Client: My target is mannose-1-phosphate guanylyltransferase (GDP) from Halobacteria: MTHVPITELLEELEATDAHHREALETESMTVEVGRYPSASAAPKNPHNEDELYYVLSGRGKLRVGDETHDIEGGDLVYVEPEMEHDFFAIEEEITVLIVFGSAVDPTSYGIRESAEHTSE

The binder starts as this nanobody, numbered sequentially along its chain: DVQLVESGGGLVQPGGSLRLSCAASGDTSGIYYMGWYRQAPGKQRELVATITTDGTTYYADSVKGRFTISRDNAKNTVYLQMNSLRPEDTAVYYCNAVALVNDRFGEEYWGQGTLVTVSS

In silico complex, binder last:
Amino acid sequence: MTHVPITELLEELEATDAHHREALETESMTVEVGRYPSASAAPKNPHNEDELYYVLSGRGKLRVGDETHDIEGGDLVYVEPEMEHDFFAIEEEITVLIVFGSAVDPTSYGIRESAEHTSE
Amino acid sequence: DVQLVESGGGLVQPGGSLRLSCAASGDTSGIYYMGWYRQAPGKQRELVATITTDGTTYYADSVKGRFTISRDNAKNTVYLQMNSLRPEDTAVYYCNAVALVNDRFGEEYWGQGTLVTVSS
Repeated sequence: MTHVPITELLEELEATDAHHREALETESMTVEVGRYPSASAAPKNPHNEDELYYVLSGRGKLRVGDETHDIEGGDLVYVEPEMEHDFFAIEEEITVLIVFGSAVDPTSYGIRESAEHTSE
Repeated sequence: DVQLVESGGGLVQPGGSLRLSCAASGDTSGIYYMGWYRQAPGKQRELVATITTDGTTYYADSVKGRFTISRDNAKNTVYLQMNSLRPEDTAVYYCNAVALVNDRFGEEYWGQGTLVTVSS
């Protein structure tokens, strides 16, 4: 499946009072939607993936390492691997698109087409 | 569940000091995040200060240098030392805690509040 109606997933989360749901998963990334009610920062253990948050709506703060950012709808936040982070001081429920990914050599698909396909 | 009980509020003159305490009881094993909010009459509730289990703090600009948050993890108690109090610090101060449910989010708990009045 390559098309995911994010608005419908968010409505389902609200209707069931759930906090996150996977939207899609591939070999190199997982995409989720999440809700952070006015109630919480969810402390996160360090992880070994790259992580992006795209803020769909809401307002609050996000701490990444020793930096604190005011967050609102339309913001994009990158969290590098192993970096501690948490949402806190939620003023208006935050909803986010979350992408976890693996590092990819940025020249790979251009060079792969021209260079070769070496055996593993 | 977690219960929060604040104490230490009262009437104080401008330039004075107060120390607020908030003790957490119940299922406190998951508490990661404790803090203080305040709400003045006719205003929205605002963040004052937060502290994590590992001692990372955040202060609202309006209180930096005057207020100090601290935490006794063994007692599950958070303190707010308020120095150089001003009339604009008059508010009901609420204790807040976030207890982890899993790696992704926590549940939020609130105390009943303690009134701080700064007036000559």

How does it sit?

Consultant: All structures and outcomes here are computed, not measured, and reflect how a model judges each variant's interface. In the binder's CDR1, Y32 rests on target P43 and Y33 on target F88. Framework L47 meets target K61, while CDR2's Y58 covers target K61, T68 and F88. In CDR3, L100, F105 and E108 touch target P43, H19 and A39 respectively, and R104 forms a salt bridge with target E32.

Client: The first step is F105L, where the CDR3 ring lies against target H19. If built, would it beat the starting design?

Consultant: Probably not; it is predicted to fall far short. No reliable pose emerges, so the cause is unclear.

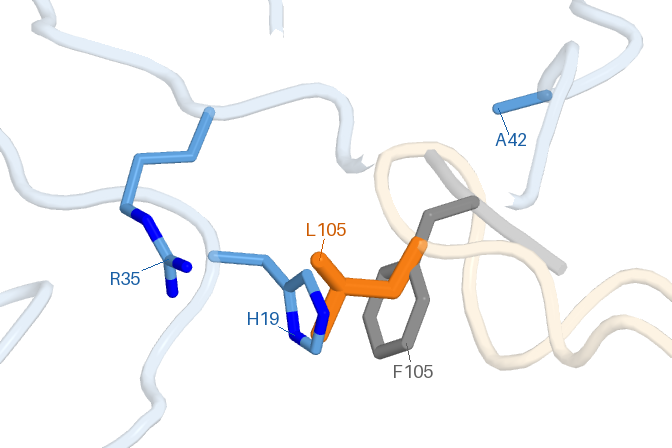
F105L overlaid on the earlier pose, with the old side chain gray, the new orange, and target H19, R35 and A42 blue. In every panel, a dashed line is a polar contact in that particular model; the discussion ignores those that don't recur across predictions.

Client: G106 in CDR3 grazes target S40, A41 and A42. Tell me whether G106F affects binding.

Consultant: It seems to: predicted binding weakens sharply. The binder cannot be placed with confidence, perhaps because a ring has no room here.

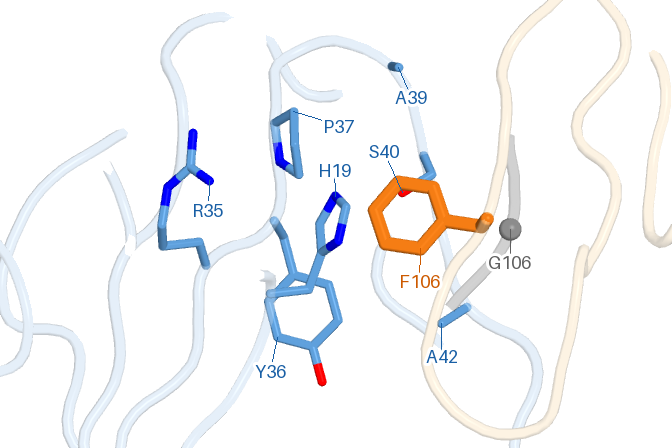
G106F overlaid on the earlier pose, near target Y36, S40 and A42.

Client: Does the binder do better with G106L, at that same glycine?

Consultant: No, it is modelled as much worse, again without a dependable pose. The loop may need glycine's small size or backbone freedom.

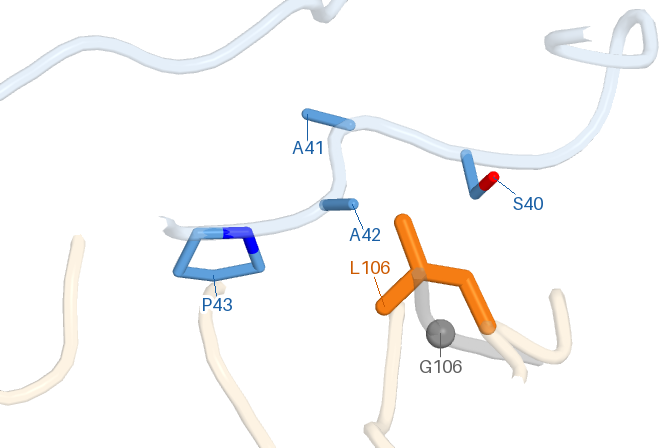
G106L overlaid on the earlier pose, near target S40 through P43.

Client: E108 in CDR3 leans on target A39. Is E108F predicted to strengthen or weaken binding?

Consultant: To weaken it. The pose becomes uncertain; possibly a rigid aromatic ring fits this spot poorly.

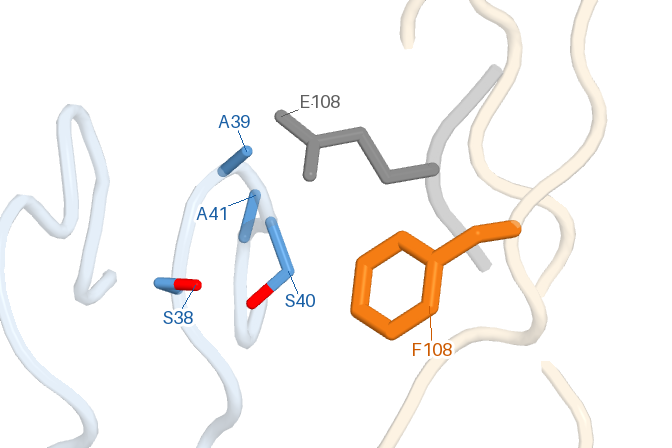
E108F beside target S38, A39 and S40.

Client: Y33 sits on target F88, and CDR2's T52 just reaches target R63. Would Y33N+T52F, if built, beat the start?

Consultant: Most likely, yes: predicted binding improves, and this becomes the working design. N33 only brushes target D86, but F52 spreads across target R63, D86 and F88. Binder Y32 gains a hydrogen bond to target D86, T50 meets target F88, and D54 forms a salt bridge with target R63. The new ring plausibly covers this strand surface better, though this step cannot separate the two replacements.

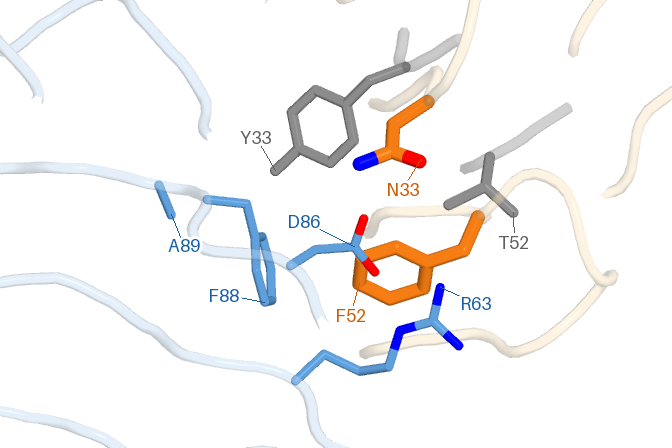
Y33N+T52F with target R63, D86 and F88.

Client: E108 now touches target A39 and S40. Tell me whether E108L affects binding.

Consultant: It seems to: computed binding improves, so it stays. Leucine touches the same pair, and a flexible nonpolar chain may suit these small residues better than a charge. Binder D54, V98 and F105 gain contact with target E84, P43 and Y36 respectively, while Y32 loses its bond to target D86.

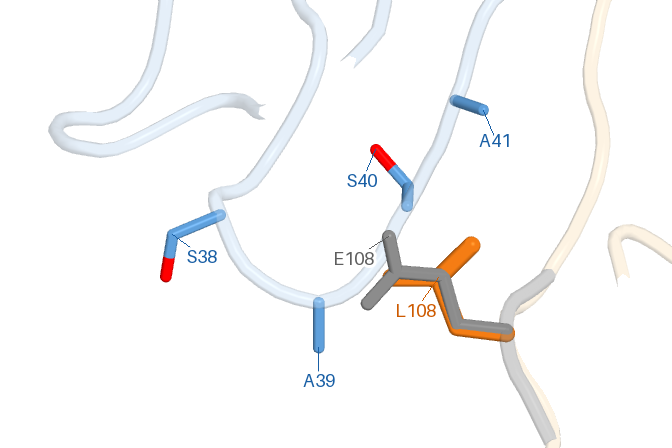
E108L beside target A39 and S40.

Client: Y32 rests on target P43 and hydrogen-bonds to target N45. Is binding better with Y32R?

Consultant: Yes, it is predicted to be better, and R32 joins the working design. It keeps both contacts and adds a hydrogen bond to the backbone of target K44, although binder L47 leaves target F88. Arginine's long reach and hydrogen-bond donors probably suit this target loop.

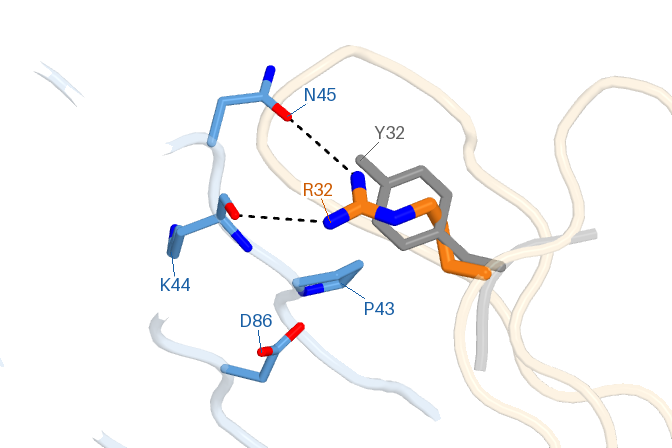
Y32R with target P43, K44 and N45.

Client: Is L108Q, at the leucine against target A39 and S40, predicted to strengthen or weaken binding?

Consultant: To weaken it. Glutamine keeps those contacts and adds hydrogen bonds to the target backbone at S38 and S40, plus a main-chain bond with target A39. These may not repay the cost of stripping water from an amide.

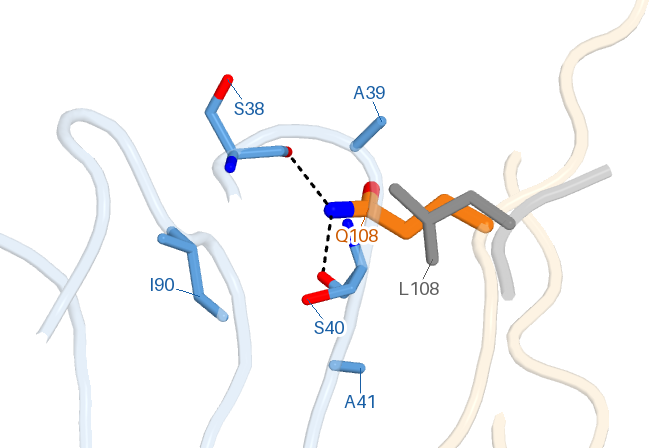
L108Q with target S38, A39 and S40.

Client: F52 covers target R63, D86 and F88. Assuming F52L were built, would it beat the working design?

Consultant: Probably not; expected binding drops steeply, with no trustworthy pose. That suggests this patch needs a broad, flat ring, beyond mere hydrophobicity.

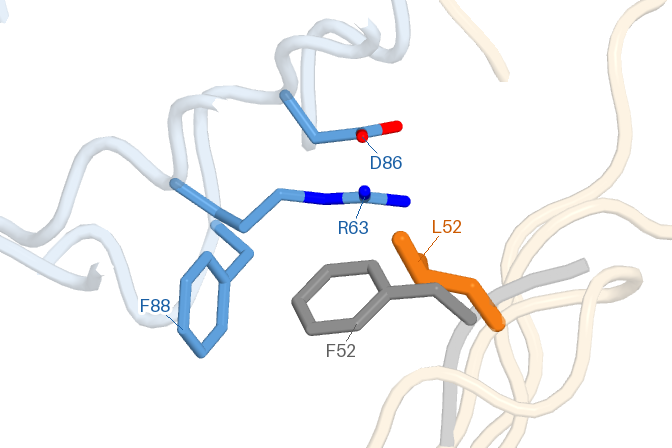
F52L overlaid on the earlier pose, near target R63, D86 and F88.

Client: N33 skims target D86 and F88. Tell me whether going back with N33Y affects binding.

Consultant: It doesn't appear to in the predictions, so N33 stays. Tyrosine presses on both and bonds to target F87's backbone, while binder R32 pairs with target E84 and binder D103 bonds to target N45. The extra contacts bring no net benefit. This indifference suggests T52F drove the earlier joint gain.

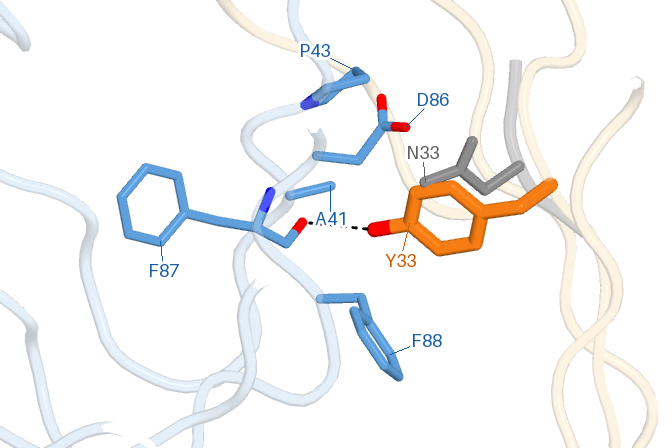
N33Y with target D86, F87 and F88.

Client: T56 in CDR2 lightly touches target R63, G65 and D66. Does the binder do better with T56V?

Consultant: No, modelled binding is about the same, and T56 remains. Valine sits more snugly on target R63 and D66, but may gain little against charged neighbours.

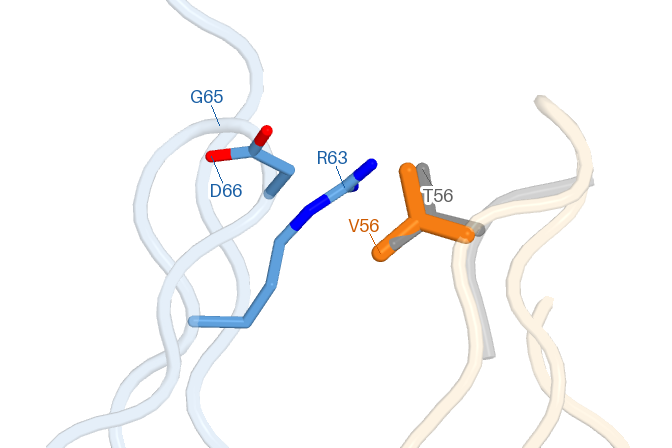
T56V with target R63, G65 and D66.

Client: G106 now shares a main-chain hydrogen bond with target A41. Is G106A predicted to strengthen or weaken binding?

Consultant: To weaken it greatly. Alanine touches target P43, but that bond disappears, as do binder R104's backbone bond to target K44 and F105's contact with target Y36. Even a methyl group seems to disturb the loop's close fit, consistent with the larger replacements.

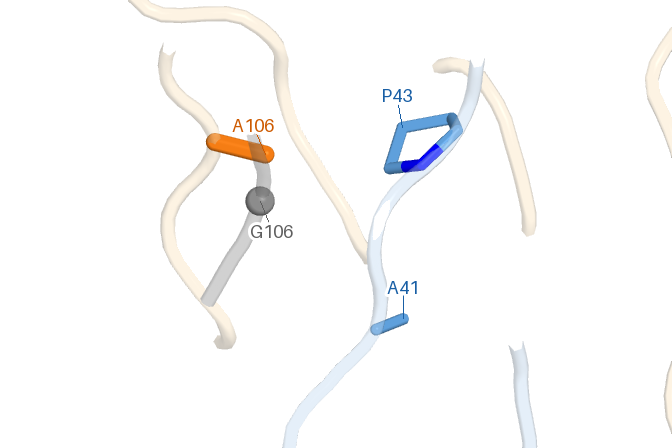
G106A with target A41 and P43.

Client: D54 in CDR2 pairs with target R63 but lies against the like-charged target E84. If built, would D54Q beat the working design?

Consultant: Probably not; it is expected to fall short. Glutamine still touches target E84 but loses the salt bridge, and binder R32 loses its bond to target N45. The attraction apparently outweighs the repulsion.

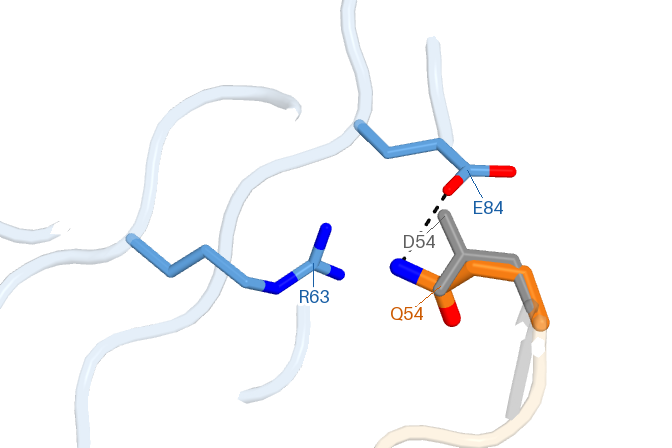
D54Q with target R63 and E84.

Client: N33 skims target D86 and F88, while F52 covers those and target R63. Tell me whether N33Y+F52P affects binding.

Consultant: It seems to: predicted binding is far weaker. Y33 hydrogen-bonds to target R63 and D86, but P52 reaches only target R63. Despite some gains elsewhere, binder D54's salt bridge goes and T50 leaves target F88. Since N33Y alone is neutral, trading the aromatic ring for proline is the likely cause.

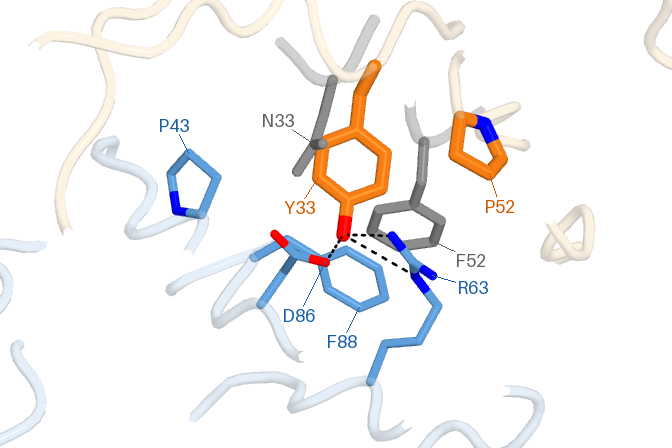
N33Y+F52P with target R63, D86 and F88.

Client: Is binding better with F52Y+D54K, changing that same ring and the aspartate between target R63 and E84?

Consultant: No, it is computed to be much worse. Y52 hydrogen-bonds to target D86 but loses target F88, and K54 pairs with target E84 instead of R63. Binder R32 also ends up near the like-charged target R63. The patch seems to rearrange, and either replacement could be responsible.

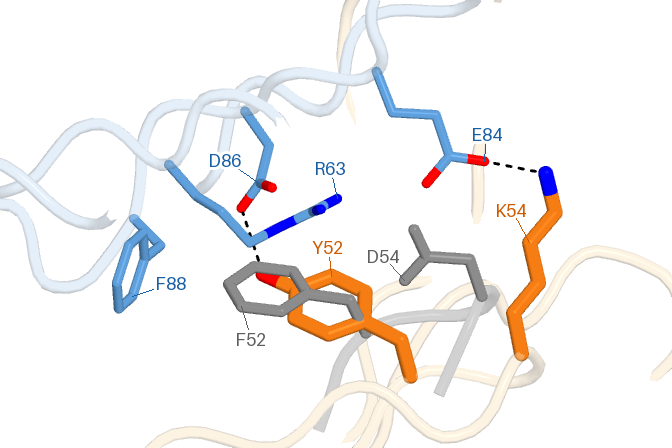
F52Y+D54K with target R63, E84, D86 and F88.

Client: F105 now contacts target H19, Y36, P37 and S40. Is F105I predicted to strengthen or weaken binding?

Consultant: Neither; predicted binding holds about level, and F105 stays. Isoleucine keeps all but target P37, and binder R104 gains a hydrogen bond to target H20. A ring thus seems dispensable here; leucine's earlier loss may reflect its shape or the different starting interface.

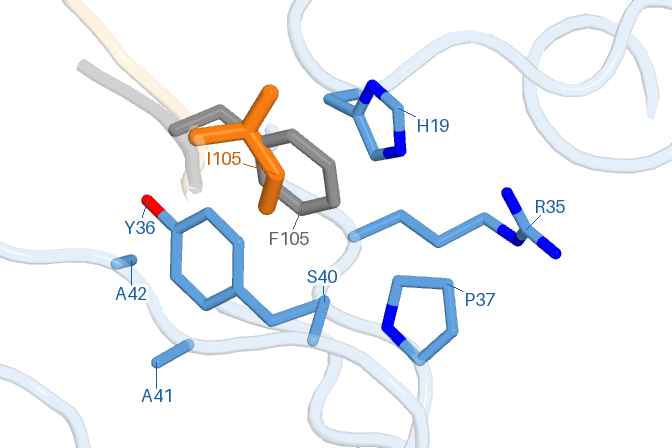
F105I with target H19, Y36, P37 and S40.

Client: L108 lies on target A39 and S40. Assuming L108I were built, would it beat the working design?

Consultant: Probably not; they are predicted to be even. Isoleucine touches the same pair, suggesting either branched nonpolar chain serves.

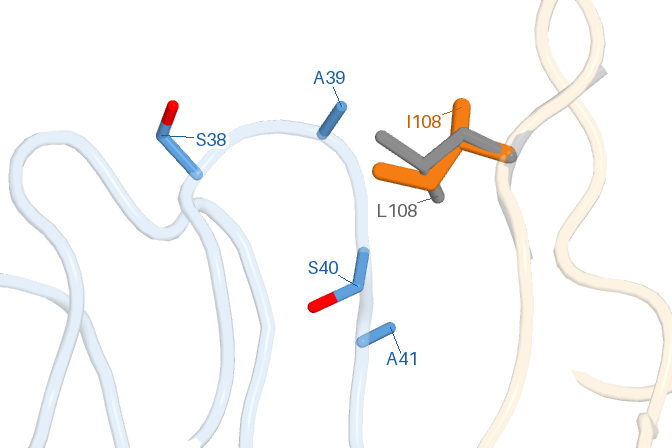
L108I beside target A39 and S40.

Client: Which design comes out best?

Consultant: The one carrying Y32R+Y33N+T52F+E108L, predicted to bind far better than the start, with a confidently modelled interface: DVQLVESGGGLVQPGGSLRLSCAASGDTSGIRNMGWYRQAPGKQRELVATIFTDGTTYYADSVKGRFTISRDNAKNTVYLQMNSLRPEDTAVYYCNAVALVNDRFGELYWGQGTLVTVSS

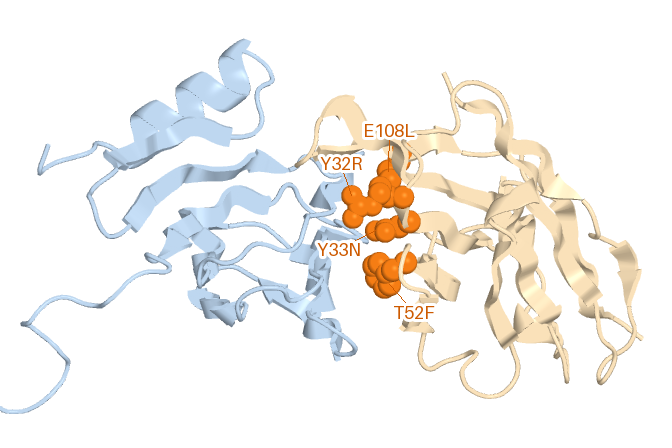
The final complex, with the target pale blue, the binder pale orange and the side chains of Y32R+Y33N+T52F+E108L as orange spheres.

Client: What does this target want from a binder?

Consultant: In CDR2, the predictions favor phenylalanine at 52 across target R63, D86 and F88, and aspartate at 54 paired with target R63. In CDR1, they favor arginine at 32, reaching target P43 through N45. In CDR3, they favor glycine at 106 against target A41, and leucine or isoleucine at 108 over target A39 and S40. Binder Y58 and R104 also line the interface, though no step tests them.

There is latitude for asparagine or tyrosine at 33, threonine or valine at 56, and phenylalanine or isoleucine at 105. The predictions argue against adding a side chain at 106, removing the aromatic ring at 52, giving up the acid at 54, or placing glutamine at 108. In the starting design, they also disfavor leucine at 105 and phenylalanine at 108. Extra hydrogen bonds alone are no assurance of better predicted binding.